The starting design is an 89-residue helical minibinder directed at GTP cyclohydrolase 1 from Actinomycetota. All structures and binding outcomes here are predictions from a modeled interface, not measurements.

Target sequence: MVAGLAELLSCPAWEFTTFPNREGQHELVLARDVPFTSLCAHHLLPFSGTAHVGVIPGQRIAGLSKLARTVETFAARMQVQEELGQQIATFLEERLECRGVGVVLTAEHLCMTRRGVRALGSDTVTIACRGALRDDPAARAEFLQLAVPQVRRAA

Starting binder: GSSSELNKAFKKLHKLMVKLYKKFEEDPDFLEKYMKFIEKNPELRKLFKKIYKAQNYEDFLDDDDLEELAKALEKMIEPIEDYMKKLER

Co-folded model of the target and the binder:
Amino acid sequence: MVAGLAELLSCPAWEFTTFPNREGQHELVLARDVPFTSLCAHHLLPFSGTAHVGVIPGQRIAGLSKLARTVETFAARMQVQEELGQQIATFLEERLECRGVGVVLTAEHLCMTRRGVRALGSDTVTIACRGALRDDPAARAEFLQLAVPQVRRAA
Amino acid sequence: GSSSELNKAFKKLHKLMVKLYKKFEEDPDFLEKYMKFIEKNPELRKLFKKIYKAQNYEDFLDDDDLEELAKALEKMIEPIEDYMKKLER
């Protein structure tokens, strides 16, 4: 966690490069288990976890590394977890002109972990969806089934 | 100009957060004390909210707004640093 915090608020310049969707790609593209650490705007305490970012391509596409980089960029500032997800979803929807975006953040907040030791591995899940991943129940269900952690099997 | 002052303030904040986090790892009781300190300081919580909102619109801020953001960061950092120094005994 100290190493993740050392990268906090550091935001190297980079460009979100996109390309025309010439091949007509239309299936869900999902970047899963993207790690992030951020700083909670309420107490300046870190929260960290994983993001799952799904995109149904529209007019433009981006490399898979750009989805992960977007999560890292928005996380590298003071944040509120739900708003972090919304900011990522809005950015991707606007830059990719996509048919749908889904962002699931699962994070452990330092204040809740250290105070609430009675809850085993407590975390907070937030969901931000746009377009088809918000409005089409079948597409939304498919995305959430792939992204939201299920009840754990033993070990 | 004003962007330079903001960058200095963010670098100070980053150094402060690294120190805070190391302290959280070293002293299991420090987190609760820190949270109580923040909760009892409403002016500091107002600064957190102000800074959070401003950073989300950084690209639209003029030089005066950027200078005010830098001042808010400094006002936020100082009480936390003072608090940490009091606990170093």

Binder helix 1 lays M17, Y21 and F24 across a hydrophobic surface that includes target L39, L44, L45, P46 and L110. Helix 2 covers target H43 and L45, with binder Y34 hydrogen-bonded to the H43 backbone. Helix 3 runs from target H42 toward R77 and M78, and helix 4 rests binder M76 on target L44.

## Candidate 1: Y52F/N56T

Y52F/N56T, in helix 3, is predicted to be neutral, and the starting design remains the running best. Without its hydroxyl, binder residue 52 loses a hydrogen bond to target E83. It also leaves target M78 but still lies against A41, Q79, V80 and E83, suggesting that the hydroxyl is dispensable. Binder residue 56 only grazes the target in either form.

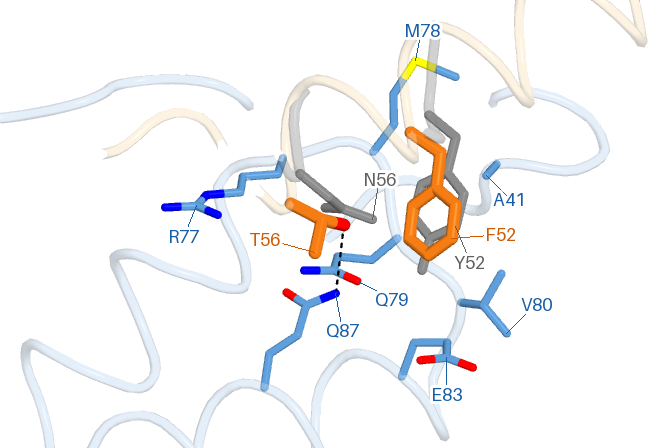
Y52F/N56T near target A41, Q79 and E83, with old side chains gray, new ones orange and target residues blue. In every panel, a dashed line is a polar contact in that particular model; the description keeps to bonds found in a majority of the models.

## Candidate 2: I38S/E39Q

I38S/E39Q, in helix 2, is expected to reduce affinity and is dropped. In the running best, binder I38 rests on target H43 and binder E39 forms a salt bridge with target R115. The candidate cannot be placed reliably, so the loss of nonpolar bulk or negative charge is only a plausible cause.

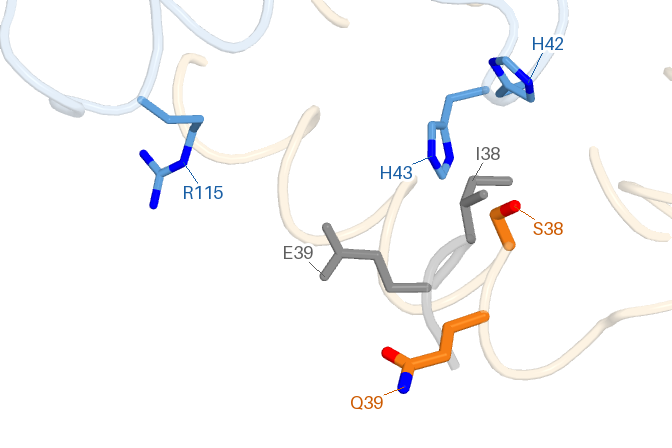
I38S/E39Q beside target H42, H43 and R115.

## Candidate 3: Y34M/M35Y

With Y34M/M35Y in helix 2, the design is far less likely to bind, by the model, and is discarded. Methionine cannot reproduce the hydrogen bond from binder Y34 to the target H43 backbone. A rigid tyrosine may also crowd the space that binder M35 fills among target H43, L45, C111 and R115. No dependable pose emerges to test either explanation.

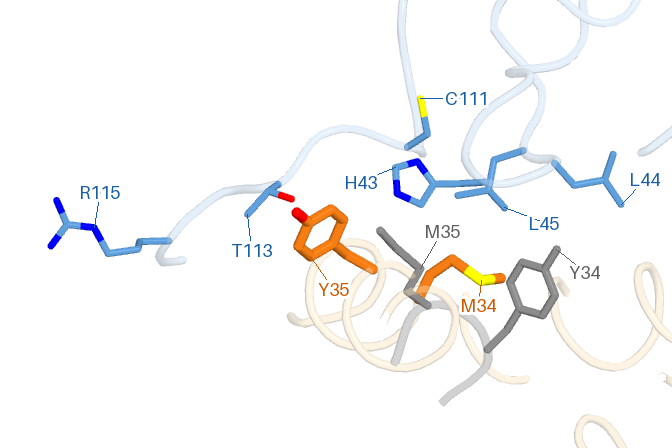
Y34M/M35Y with target H43, L45, C111 and R115.

## Candidate 4: Q55E

The helix 3 substitution Q55E leaves predicted affinity about the same and is not retained. Glutamate keeps the contact with target R77 and a hydrogen bond to the M78 backbone, though it no longer packs against M78. Binder N56 gains hydrogen bonds to target M78 and Q79. Neither these bonds nor the negative charge beside the arginine brings a net benefit.

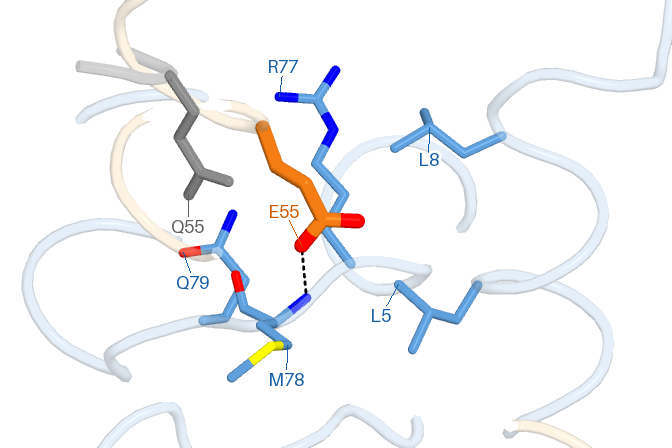
Q55E next to target R77, M78 and Q79.

## Candidate 5: H14P/M35I

H14P/M35I is computed to be neutral, so the running best stands. In helix 1, proline still touches target A6 but loses the hydrogen bond to its backbone. In helix 2, the shorter isoleucine keeps target L45 and C111 while giving up H43 and R115. New contacts, including a hydrogen bond from binder E39 to target H43, may compensate.

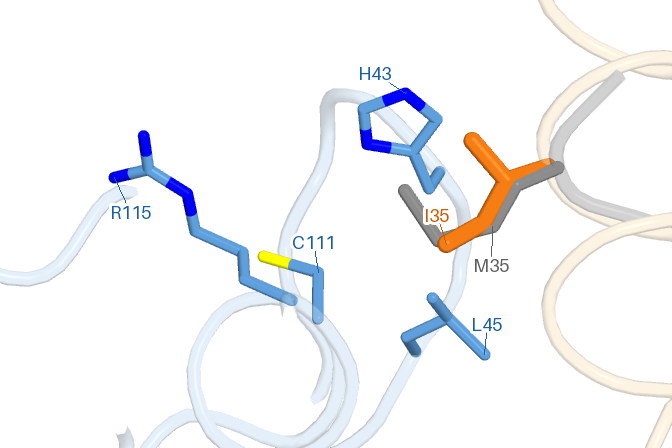
M35I among target H43, L45, C111 and R115.

## Candidate 6: K22R/Y34N

K22R/Y34N is predicted to be strongly deleterious and is rejected. Binder K22, in helix 1, has no stable target contact, whereas binder Y34 engages target H43 and L45. Asparagine may be too short to do the same. This makes Y34N the likelier cause, although it is not tested alone and the candidate's placement is uncertain.

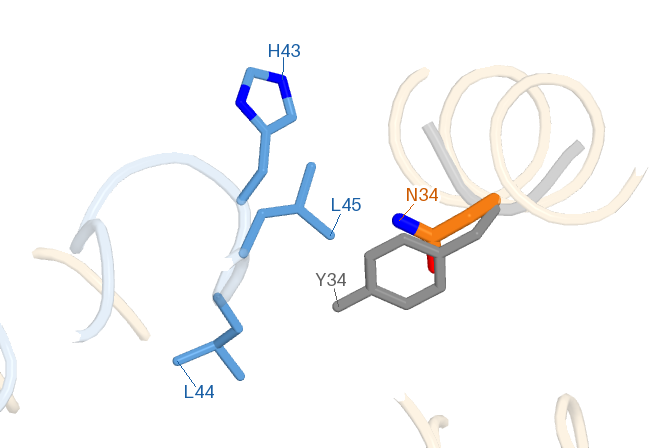
Y34N, overlaid on the earlier design's pose, with target H43, L44 and L45.

## Candidate 7: F48M/N56H

F48M/N56H, in helix 3, is expected to enhance affinity and becomes the running best. Binder residue 48 keeps target H42 and L44 and exchanges H43 for A41 and M78, suggesting that a flexible chain fits here better than a ring. Binder H56 merely brushes target E83. The pose shifts, and binder E58 gains a salt bridge with target R77, so the benefit may extend beyond either substituted site.

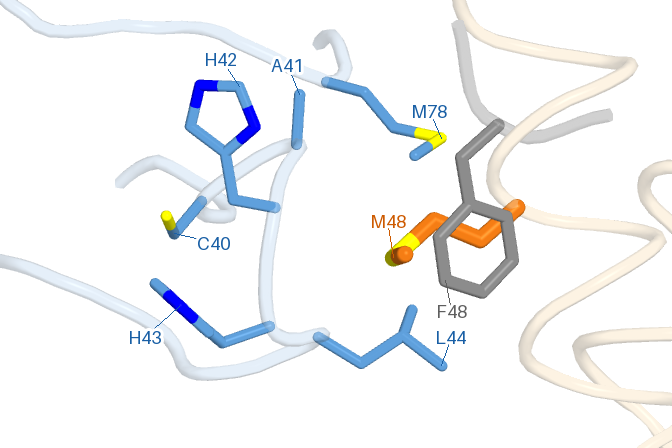
F48M amid target A41, H42, H43, L44 and M78.

## Candidate 8: E25R

E25R, in helix 1, is computed to be favorable and is carried forward. The glutamate makes no lasting contact, whereas arginine lies against target E108 and forms a salt bridge with it. Replacing a like charge with an opposite one probably explains the gain. The binder also shifts, bringing its M17 onto target T37 and A76.

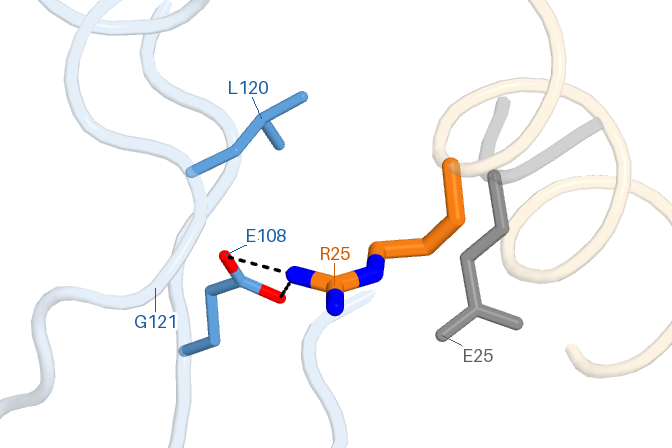
E25R with target E108, L120 and G121.

## Candidate 9: R25E/Q55L

A large loss of affinity is predicted for R25E/Q55L, which is set aside. Restoring glutamate at binder position 25 removes the salt bridge to target E108. Binder L55 still touches target M78 but loses the hydrogen bond to its backbone and the contact with target R77. The binder adopts a different pose. The reversal probably contributes, while the share due to leucine is unresolved.

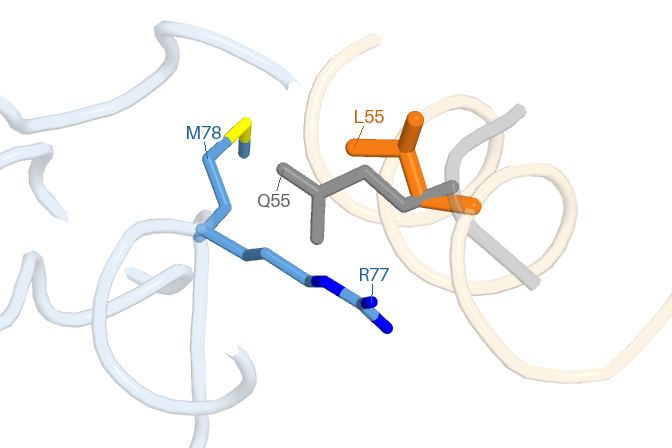
Q55L beside target R77 and M78.

## Candidate 10: F60P

F60P, in helix 3, is predicted to be neutral and is not adopted. Phenylalanine only skims target E7, and proline, in a shifted pose, only skims target V2. Contacts elsewhere are both gained and lost, and this side chain appears to contribute little in the current design.

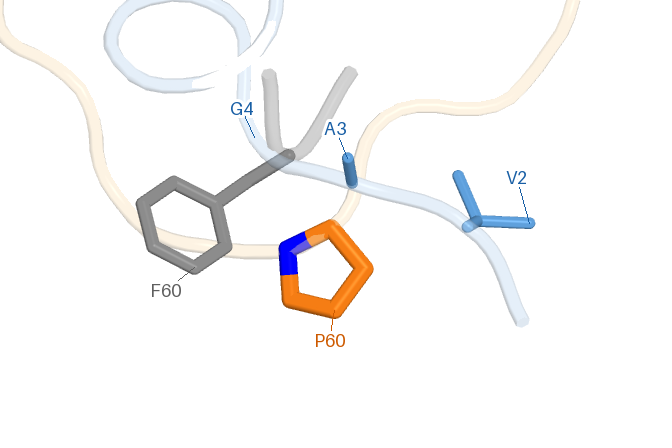
F60P near target V2, A3 and G4, with the old binder overlaid on the new pose.

## Candidate 11: F24Y/H56Q

F24Y/H56Q is computed to be unfavorable, leaving the running best unchanged. Binder F24, in helix 1, sits on target L45, P46 and L110. Tyrosine keeps only L110 of these and hydrogen-bonds to target E108, while the pose shifts and binder R25 loses its salt bridge. The hydroxyl may compete with the arginine for that carboxylate. In helix 3, binder Q56 loses a marginal contact with target E83.

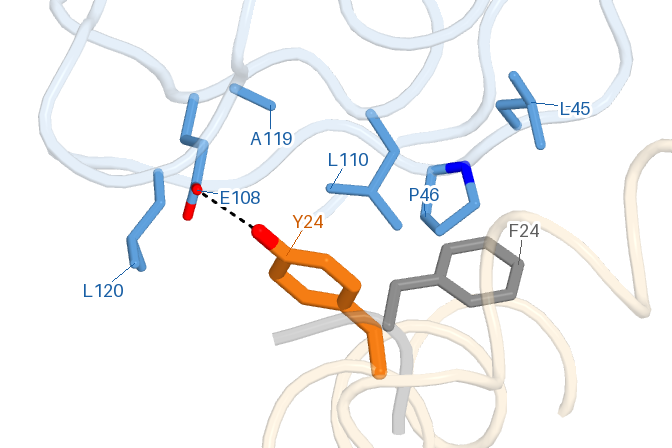
F24Y with target L45, P46, E108 and L110.

## Candidate 12: H14M/D59T

H14M/D59T is predicted to be beneficial and gives the new running best. Binder residue 14 moves from target A76 to the strand residues T37, S38 and L39, where a flexible nonpolar chain may fit well. In helix 3, binder residue 59 trades packing on target L8 and L9, and hydrogen bonds to the L9 and S10 backbone, for contact with target C11. Binder L6 and N7 also engage target R77. Neither substitution can be credited alone.

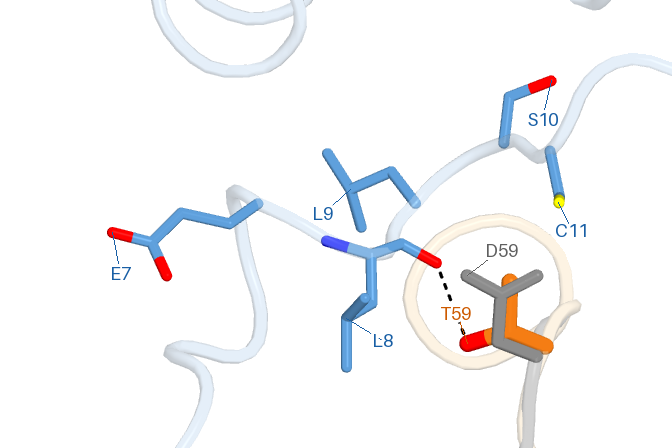
D59T alongside target L8, L9, S10 and C11.

## Candidate 13: Y34H/Y57A

Little change in affinity is expected from Y34H/Y57A, and it is not kept. Binder H34 preserves the hydrogen bond to the target H43 backbone and the packing on target L45. A polar ring may thus supply what methionine and asparagine cannot. In helix 3, binder A57 touches target L9, whereas Y57 has no consistent partner.

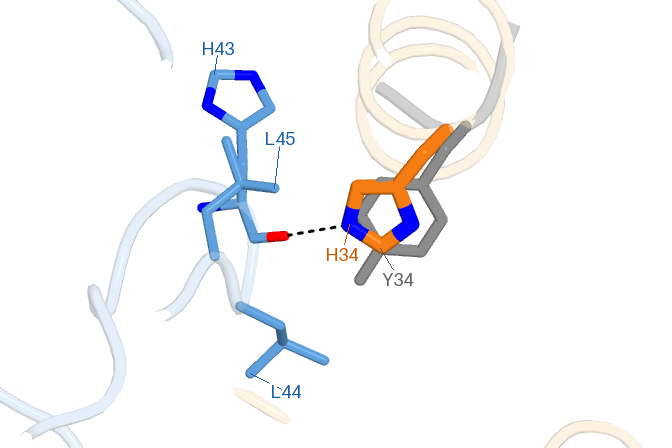
Y34H against target H43, L44 and L45.

## Candidate 14: F10W/F60R

F10W/F60R makes the design less likely to bind, by the model, and is dropped. Binder F10, in helix 1, nestles among target L39, A76, R77 and M78. Tryptophan gains a hydrogen bond to the A76 backbone but loses L39, and binder residue 60 moves from target L8 to M1. The pose shifts and binder L6 and N7 release target R77, perhaps because of the larger ring or the new charge.

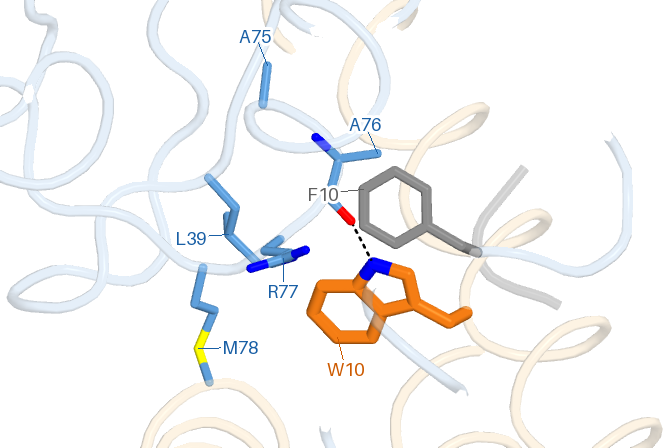
F10W among target L39, A76, R77 and M78.

## Candidate 15: L6Y/R25T

L6Y/R25T, in helix 1, is expected to reduce affinity and is not carried forward. Binder T25 still touches target L110 but loses L120 and the salt bridge to E108. Binder residue 6 leaves target R77 for L8 as the pose shifts, and binder E32 loses its salt bridge with target R114. The result fits a preference for arginine at position 25, though either substitution may contribute.

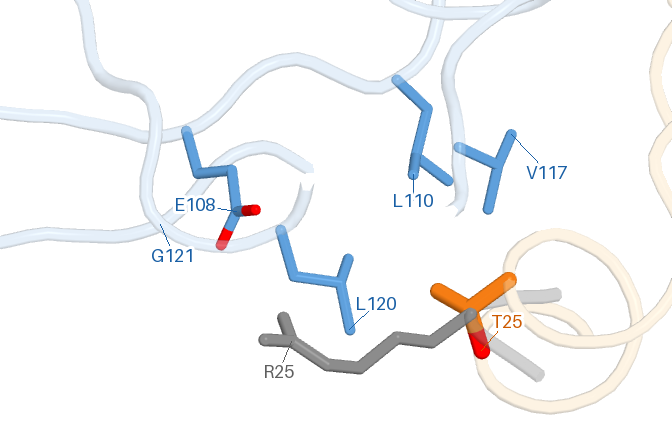
R25T near target E108, L110 and L120.

## Final design and target preferences

The overall best is candidate 12, which carries H14M/E25R/F48M/N56H/D59T. Its interface is modeled with confidence, and it is predicted to bind far better than the starting design.

Final binder: GSSSELNKAFKKLMKLMVKLYKKFREDPDFLEKYMKFIEKNPELRKLMKKIYKAQHYETFLDDDDLEELAKALEKMIEPIEDYMKKLER

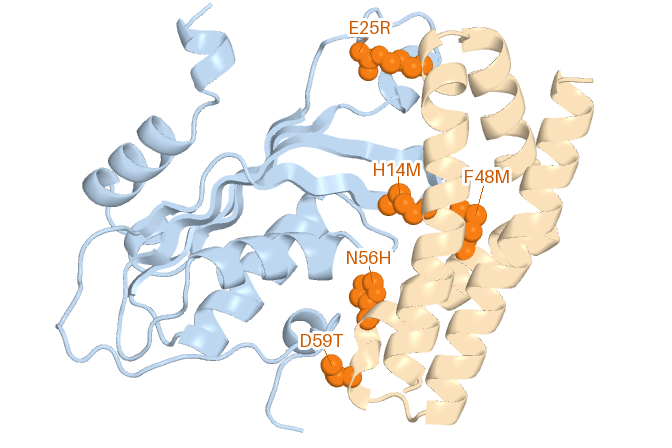
The final complex, with the target pale blue, the binder pale orange and side chains that differ from the start as orange spheres.

The predictions favor a broad nonpolar face, built from binder F10, M14, M17, F24, L31, M35 and M48, over target L39, L44, L45, M78 and L110. At binder position 34, they favor a ring that can hydrogen-bond to the target H43 backbone, either tyrosine or histidine. Complementary charges surround this face. Binder R25 opposite target E108 has the most direct support, while binder E32 and E39 pair with target R114, and binder E58 with target R77.

The model tolerates some variation at binder positions 35, 52, 55 and 60. With the caution that the evidence comes from paired substitutions, it argues against losing R25, removing the ring at position 34, stripping bulk and charge from positions 38 and 39, or placing larger, more polar aromatics at positions 10, 24 and 35.